# Replacements in a minibinder against an outer membrane beta-barrel protein

The target is an outer membrane protein beta-barrel domain-containing protein from Acidobacteriota.

Target sequence: MRKFIGLGLLLGMFAVSAFAQEMATAPKAEIFGGYQYTRFDGGTNANGWNGAVTGNLNNWFGIAGDFSGAYKSQNGVSFNNYTYTFGPVVSYRHNETFTPFAHFLAGGYRASASFSGVSGSTNGFAMMFGGGVDVKATRHVGVRAIQFDWLSLHSNGNSDNNNMRISTGLLLRY

Starting binder sequence: MKEYKMSSENYLLFMRAFNRAEEALASGDEEALRFAERELMELLAAVPQSEFDAGREMARDILEHIRRERNQ

Predicted complex (target, then binder):
Amino acid sequence: MRKFIGLGLLLGMFAVSAFAQEMATAPKAEIFGGYQYTRFDGGTNANGWNGAVTGNLNNWFGIAGDFSGAYKSQNGVSFNNYTYTFGPVVSYRHNETFTPFAHFLAGGYRASASFSGVSGSTNGFAMMFGGGVDVKATRHVGVRAIQFDWLSLHSNGNSDNNNMRISTGLLLRY
Amino acid sequence: MKEYKMSSENYLLFMRAFNRAEEALASGDEEALRFAERELMELLAAVPQSEFDAGREMARDILEHIRRERNQ
Repeated sequence: MRKFIGLGLLLGMFAVSAFAQEMATAPKAEIFGGYQYTRFDGGTNANGWNGAVTGNLNNWFGIAGDFSGAYKSQNGVSFNNYTYTFGPVVSYRHNETFTPFAHFLAGGYRASASFSGVSGSTNGFAMMFGGGVDVKATRHVGVRAIQFDWLSLHSNGNSDNNNMRISTGLLLRY
Repeated sequence: MKEYKMSSENYLLFMRAFNRAEEALASGDEEALRFAERELMELLAAVPQSEFDAGREMARDILEHIRRERNQ
């Protein structure tokens, strides 16, 4: 039992205590679009786009769908990795301007490689844990200053657990 | 052949695709050659990211070798 011990219990205890305080009102929905950089297990660096849609159920809890494409070309070989993950988001809204958040998302990915007119692809299971800080710019526009994610990819009995993603971009809030 | 930093299982899969391509070249079977080349790239896409750099080099080396043999 060297895994995360009692994470759910600890979150539950802290959630009762932390969320007794007054919070700023969450937007009902948020749309994120931006840039991402991923360092994959083994050292491959790729970059591309990251988008997400979040529906907030109350001032601290929401459900998100996160989508991303990462691209790298080297020595004539093109690689891309598309992820699509879904899950809970918790947000700390005690400051009207700065909103730290954390999320745990799971879903799938599709990786493809091509060289000299020949291509192939595979699909697998993806998990993502991370968070970041959102900054309010206007009533309806924000900036995701930074989002940091640990990404775990599983396919055909293989797993890559040392992937890191950094994202930044714009938010639309409704 | 240069040494590739990958698992024996993945190395054997790449070599099997290479052997199929060589057999297709020897027999003149263009459809079999295309399937072997596609299989190689599918294997590359499926390689763990920790082995991807080695897989990229091996897939490129194999395809370049096959292309050289086709073109004389």

Every structure here is computed, and every outcome is a prediction drawn from those structures, never a measurement.

## Variant 1

In the starting binder, E37 rests against target V118, A46 against target T122, and R56 against target Q74 and V77. What does E37S/A46G/R56Y do?

It ranks far worse, so the start remains the incumbent, the best design so far. The variant cannot be placed reliably on the target. Glycine may loosen the binder's second helix, and tyrosine may fit poorly where a flexible arginine lay, but these effects cannot be separated.

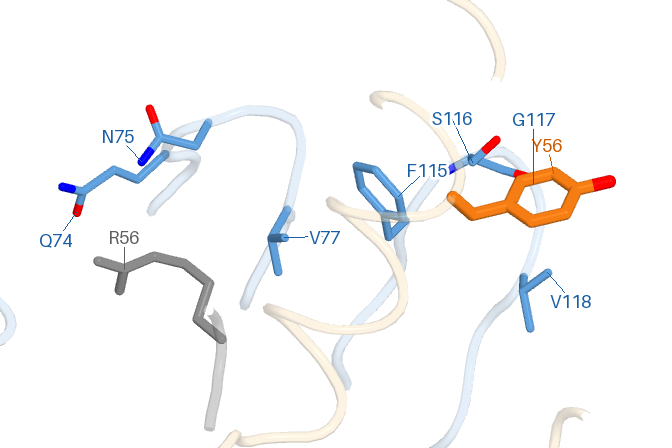
R56Y is overlaid on the earlier pose, with the old side chain gray, the new one orange, and target residues including Q74, N75 and V77 blue. Throughout, dashed lines are the polar contacts of just the one model drawn; a bond that most other predictions lack is treated as absent in the text.

## Variant 2

Binder E42 lies on target G120, while binder Q49 touches target F40, D41 and D160, with a backbone hydrogen bond to D160. How does E42F/Q49M fare?

The pair is expected to hurt badly and is dropped. No trustworthy complex emerges, so contacts cannot explain why exchanging these polar side chains for hydrophobic ones costs so much.

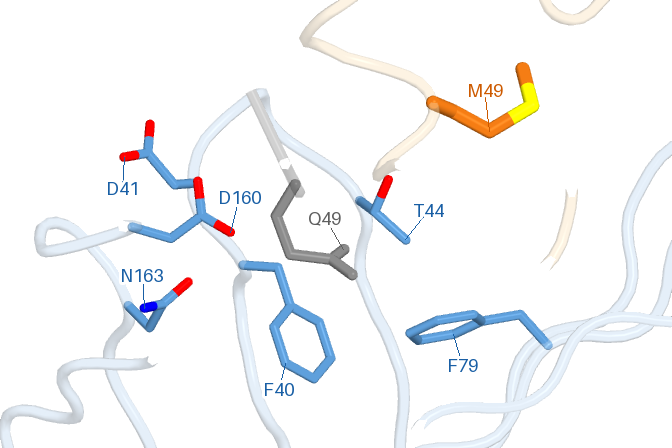
Q49M is superimposed on the earlier pose beside target F40, D41, T44, F79 and D160.

## Variant 3

Binder M41 spreads across target A113, S114, F115, V118 and S119, and binder Q49 reaches target F40, D41 and D160. What follows from M41V/Q49N?

This variant ranks far below the incumbent, with no dependable binding arrangement. Both replacements shorten a side chain that spans several target residues, so lost reach is a plausible cause.

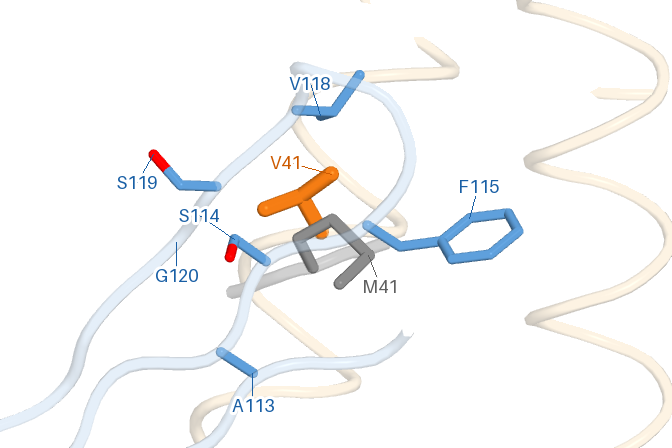
M41V appears on the earlier pose with target A113, S114, F115, V118 and S119.

## Variant 4

Binder E37 meets target V118, and binder Q49 sits against target F40, D41 and D160. Where does E37Q/Q49M rank?

It ranks better and becomes the incumbent. Q37 still touches target V118. M49 keeps the glutamine's contacts, including the backbone hydrogen bond, and adds target T44 and F79. Elsewhere, binder S50 gains packing against target D41, while binder R67 loses its hydrogen bond to the backbone of target S116.

Methionine's flexible, nonpolar chain probably suits the two target phenylalanines. Yet Q49M also belongs to variant 2, so its value may depend on its companions, and removing the charge at binder position 37 may contribute.

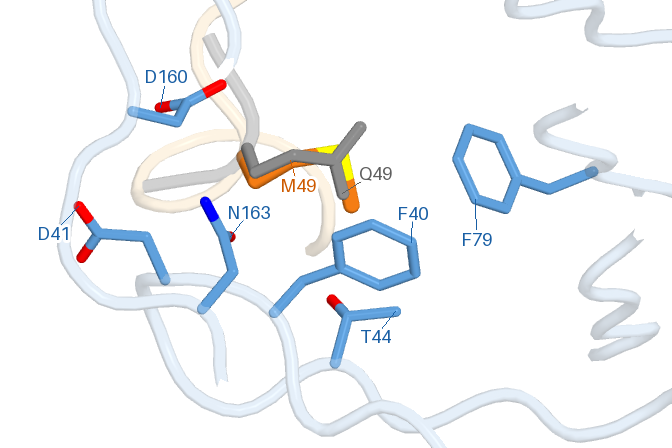
Q49M is shown among target F40, D41, T44, F79 and D160.

## Variant 5

In the new incumbent, M41 covers target A113 through F115, V118 and S119, and R56 leans on target Q74 and V77. What is the effect of M41T/R56W?

It is expected to hurt greatly, and the incumbent stands. The binder's placement becomes uncertain. Small, polar threonine probably cannot cover methionine's patch, though the bulky tryptophan could also be responsible.

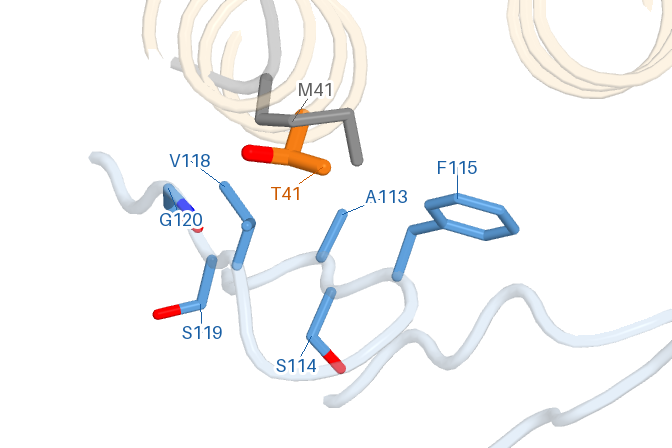
M41T is drawn with target A113, S114, F115, V118 and S119.

## Variant 6

P48, in the loop between the binder's second and third helices, touches target N158. Binder S50 lies against target D41, their backbones joined by a hydrogen bond. How does P48F/S50D compare?

It ranks much worse and yields no reliable complex. Removing proline may free a loop that needs to be stiff, and the new aspartate may be repelled by target D41 and D160.

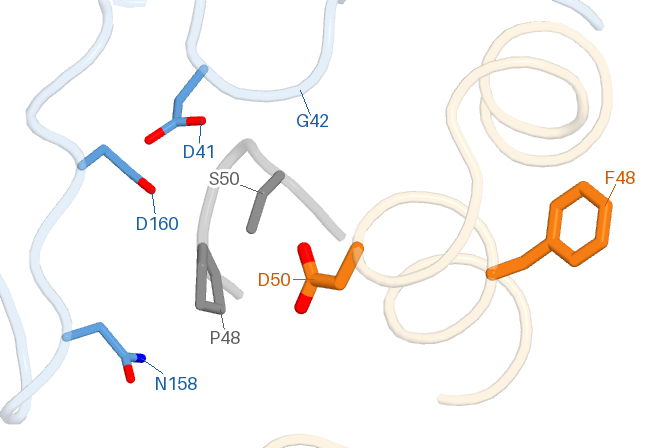
P48F/S50D is laid over the earlier pose near target D41, G42, N158 and D160.

## Variant 7

Binder A45 nestles against target S112 and S121, and binder M49 contacts target F40, D41, T44, F79 and D160. What happens with A45E/M49V?

These replacements are expected to hurt severely, and neither is kept. The prediction finds no convincing fit. Glutamate may be too large and charged for alanine's space, while valine, although hydrophobic, may be too short to stand in for methionine.

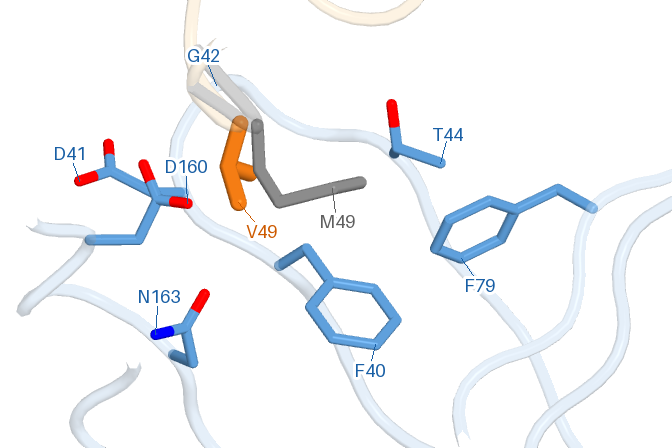
M49V is placed on the earlier pose among target F40, D41, T44, F79 and D160.

## Variant 8

Binder F35, in the second helix, and G55 and E69, in the third, make no consistent contact with the target. What does F35A/G55A/E69K bring?

It ranks about the same, and the incumbent is retained. None of the new residues engages the target steadily either, which probably explains the small effect, although opposing changes could be cancelling.

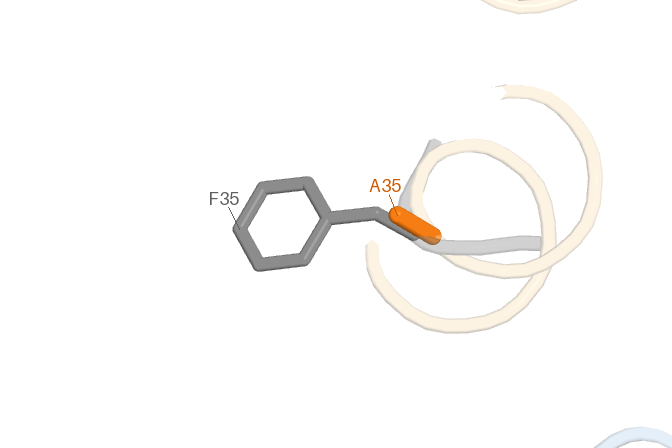
F35A is shown with no target residue near enough to draw.

## Variant 9

Binder A54 has no steady target partner, while binder R60 lies along target N75 and F115. How does A54G/R60E fare?

It is expected to help and takes over as incumbent. G54 has no steady contact either. E60 leaves target F115 but stays against target N75 and now hydrogen-bonds to it. Binder F52 gains target T44, whereas binder Q37 and M41 lose their packing on target V118, and binder A46 eases off target T122.

A carboxylate is a good acceptor for asparagine's amide, so the new bond is a likely benefit, though A54G may share the credit.

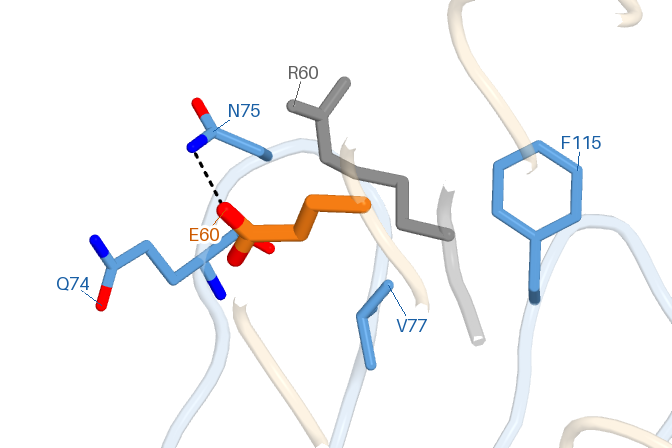
R60E is shown beside target Q74, N75, V77 and F115.

## Variant 10

Binder R34 touches target V118, binder S50 pairs backbones with target D41, and binder E60 hydrogen-bonds to target N75. What comes of R34N/S50A/E60R?

The variant ranks far worse and is set aside. N34 has no steady contact, and A50 keeps the backbone bond while resting on target D41. R60 returns to target N75 and F115 without the hydrogen bond, and the other contact changes of variant 9 are reversed.

This supports a role for E60. However, earlier incumbents tolerate R60, so the other replacements may account for part of the drop.

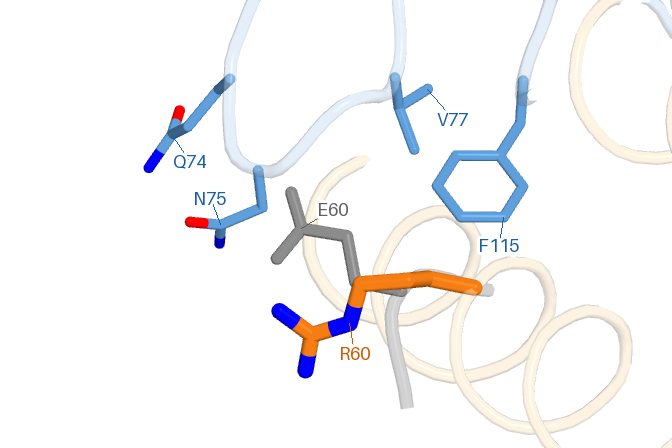
E60R is drawn next to target Q74, N75, V77 and F115.

## Variant 11

Binder M41 now covers target A113, S114, F115 and S119, binder L44 touches target A113, and binder R56 lies against target Q74 and hydrogen-bonds to it. Where does M41L/L44V/R56S land?

It ranks far below the incumbent, and the binder shifts on the target. L41 trades target F115 for V118, V44 keeps target A113, and S56 only grazes target N75. Binder M49 also loses its packing on target D41 and D160, and binder F52 leaves target T44. Shortening these side chains together seems to disturb how the whole binder sits.

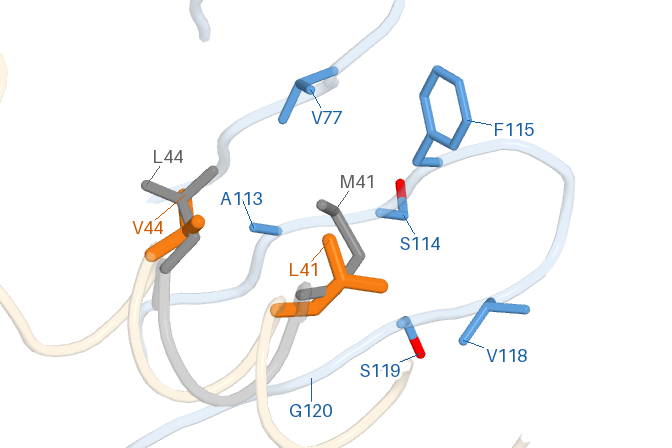
M41L/L44V appears with target V77, A113, S114, F115, V118 and S119.

## Variant 12

Binder Q37 only brushes target F115 and V118, and binder A46 is in similarly light contact with target T122 and N156. What does Q37R/A46L do?

It is expected to hurt a great deal and is discarded. No well-defined complex is predicted. Light contact need not mean spare room, and either larger side chain may crowd the edge of the interface.

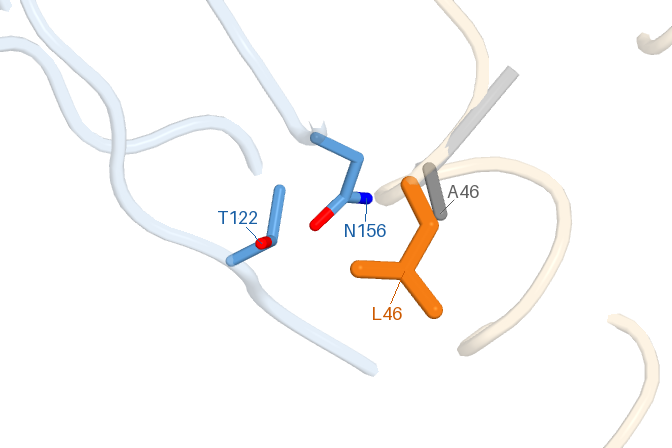
A46L is shown near target T122 and N156.

## Variant 13

Binder R38 skims target V118 and S119, binder L44 meets target A113, and binder A45 sits against target S112 and S121. How does R38H/L44Y/A45W rank?

It ranks much worse than the incumbent, with the binder's position left unresolved. Large rings at binder positions 44 and 45 could hold the helix away from the target strands. As in variant 7, enlarging A45 accompanies a steep loss, though neither variant isolates it.

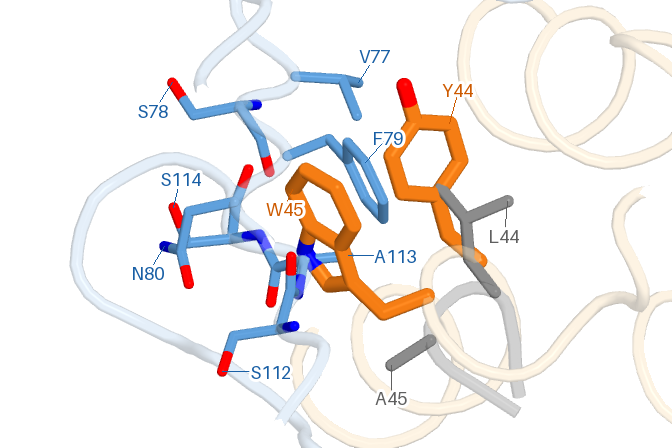
L44Y/A45W is overlaid on the earlier pose near target V77, F79, S112 and A113.

## Variant 14

Binder R34 rests on target V118, and binder M49 lies among target F40, D41, T44, F79 and D160. What is predicted for R34F/M49H?

The pair is expected to hurt heavily, so the incumbent stays. There is no reliable placement to inspect. Histidine's rigid, polar ring may fit the target phenylalanines less well than methionine, but losing binder R34 may matter too.

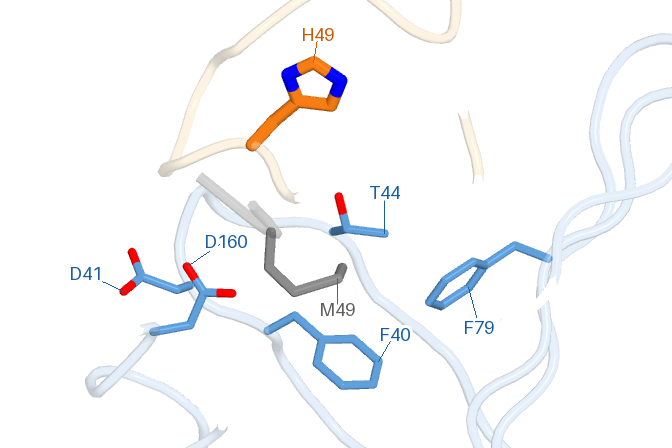
M49H is superimposed on the earlier pose with target F40, D41, T44, F79 and D160.

## Variant 15

Binder E42 lies over target G120, and binder P48 touches target N158. How does E42Q/P48Y compare?

It ranks far worse and gives no credible docked structure. Glutamine is close to glutamate in shape, so the likelier cause is exchanging the loop's proline for an aromatic residue, as in variant 6.

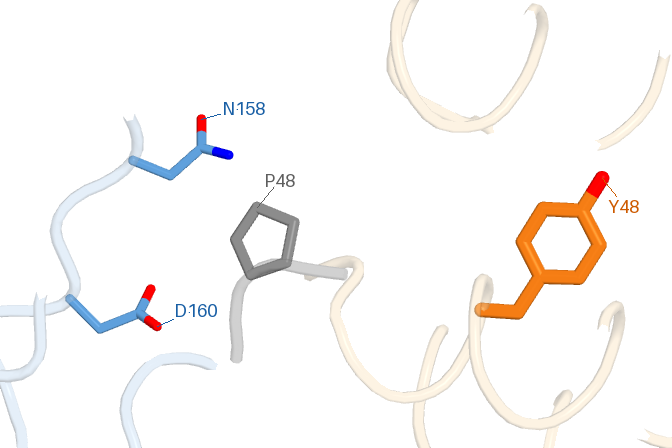
P48Y is set on the earlier pose beside target N158 and D160.

## Variant 16

Binder R34 contacts target V118, near where binder M41 meets target A113, S114, F115 and S119. What follows from R34Y/M41Y?

It is expected to hurt sharply and is not carried forward. The binding arrangement is again uncertain. Valine, threonine, leucine and tyrosine at position 41 all occur in much poorer variants, suggesting that methionine's long, unbranched shape matters, although each comes with other replacements.

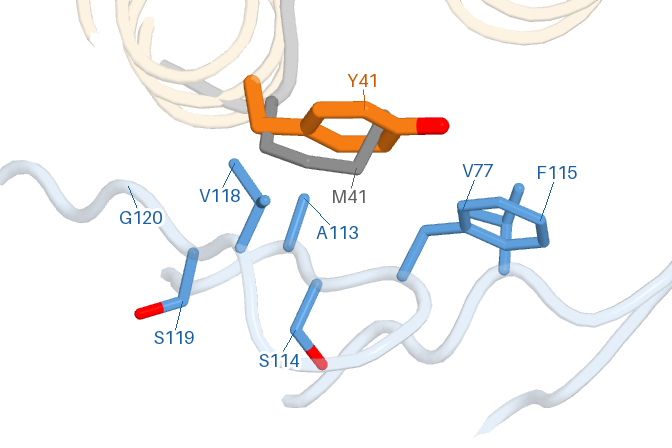
M41Y is drawn among target V77, A113, S114, F115, V118 and S119.

## Variant 17

Binder E42 sits on target G120, while binder G55 and E69 have no regular target contact. What is the effect of E42F/G55A/E69K?

It ranks better and becomes the incumbent. F42 lies on target G120, and A55 and K69 still lack steady partners. Binder M41 regains target V118 and binder S50 settles against target D41. Binder R56 loses its packing on target Q74 but keeps the hydrogen bond.

Glycine leaves a strand's backbone exposed, which may offer a flat seat for the ring, while A55 may steady the binder's third helix. The neutral result with G55A/E69K in variant 8 points toward F42 without proving it. E42F also occurs in the much poorer variant 2, so any benefit appears to depend on the surrounding sequence.

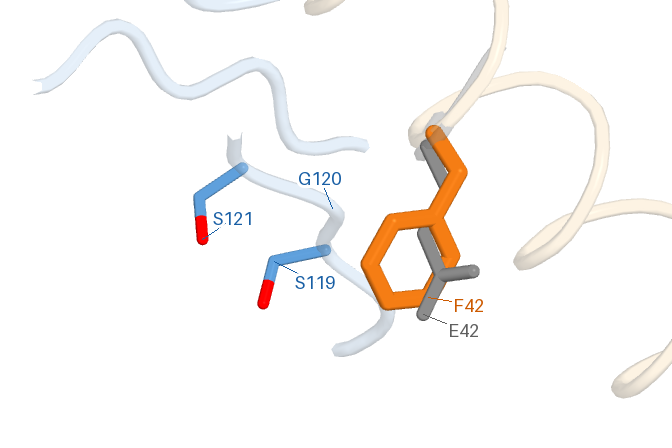
E42F is shown with target S119, G120 and S121.

## Variant 18

Binder F42 covers target G120, and binder P48 meets target N158. How does F42M/P48A fare?

It ranks far worse, leaving the incumbent in place. The binder shifts, with M42 only brushing target G120, S121 and T122, and A48 moving to target F79. Binder F52 picks up target V77, and binder E60 picks up target F115. However, binder M49 loses its packing and hydrogen bond with target D160, and binder S50 loses its backbone bond to target D41. Proline probably helps align those neighboring residues, though losing the ring at position 42 may contribute.

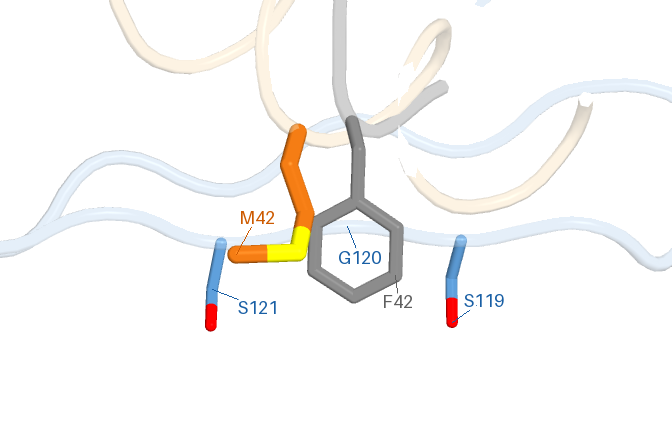
F42M appears beside target S119, G120 and S121.

## What the predictions favor

The best design is variant 17, which carries E37Q/E42F/Q49M/A54G/G55A/R60E/E69K. It ranks far better than the start, and its interface is predicted with confidence.

Its sequence is: MKEYKMSSENYLLFMRAFNRAEEALASGDEEALRFAQRELMFLLAAVPMSEFDGAREMAEDILEHIRRKRNQ

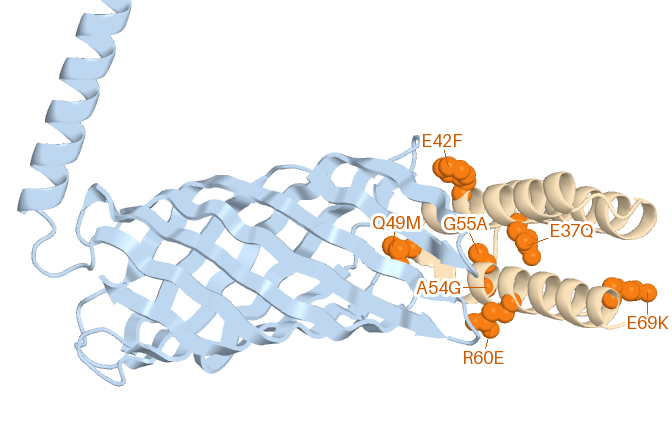
The whole complex shows the target in pale blue and the binder in pale orange, with side chains that differ from the start as orange spheres.

Because every variant combines replacements, the preferences at single positions are inferences. The predictions favor two long, flexible, hydrophobic side chains on the binder: M41 across target A113 through F115, V118 and S119, and M49 against target F40, T44 and F79. Around them, they favor a small A45 against the strands, L44 on target A113 and, in this background, a flat F42 over target G120. Binder P48 appears to position the backbone hydrogen bonds to target D41 and D160.

Along the binder's third helix, the favored polar partners are R56 for target Q74 and E60 for target N75. Binder D53 bonds to target T44, and binder F52 and L63 cover target F79 and F115 respectively, though these three are never varied. The predictions disfavor shortening, branching or adding rings at either methionine, putting bulk at binder positions 44 through 46, replacing R34, R56 or the loop proline, and placing an acid at position 50 beside the target's aspartates.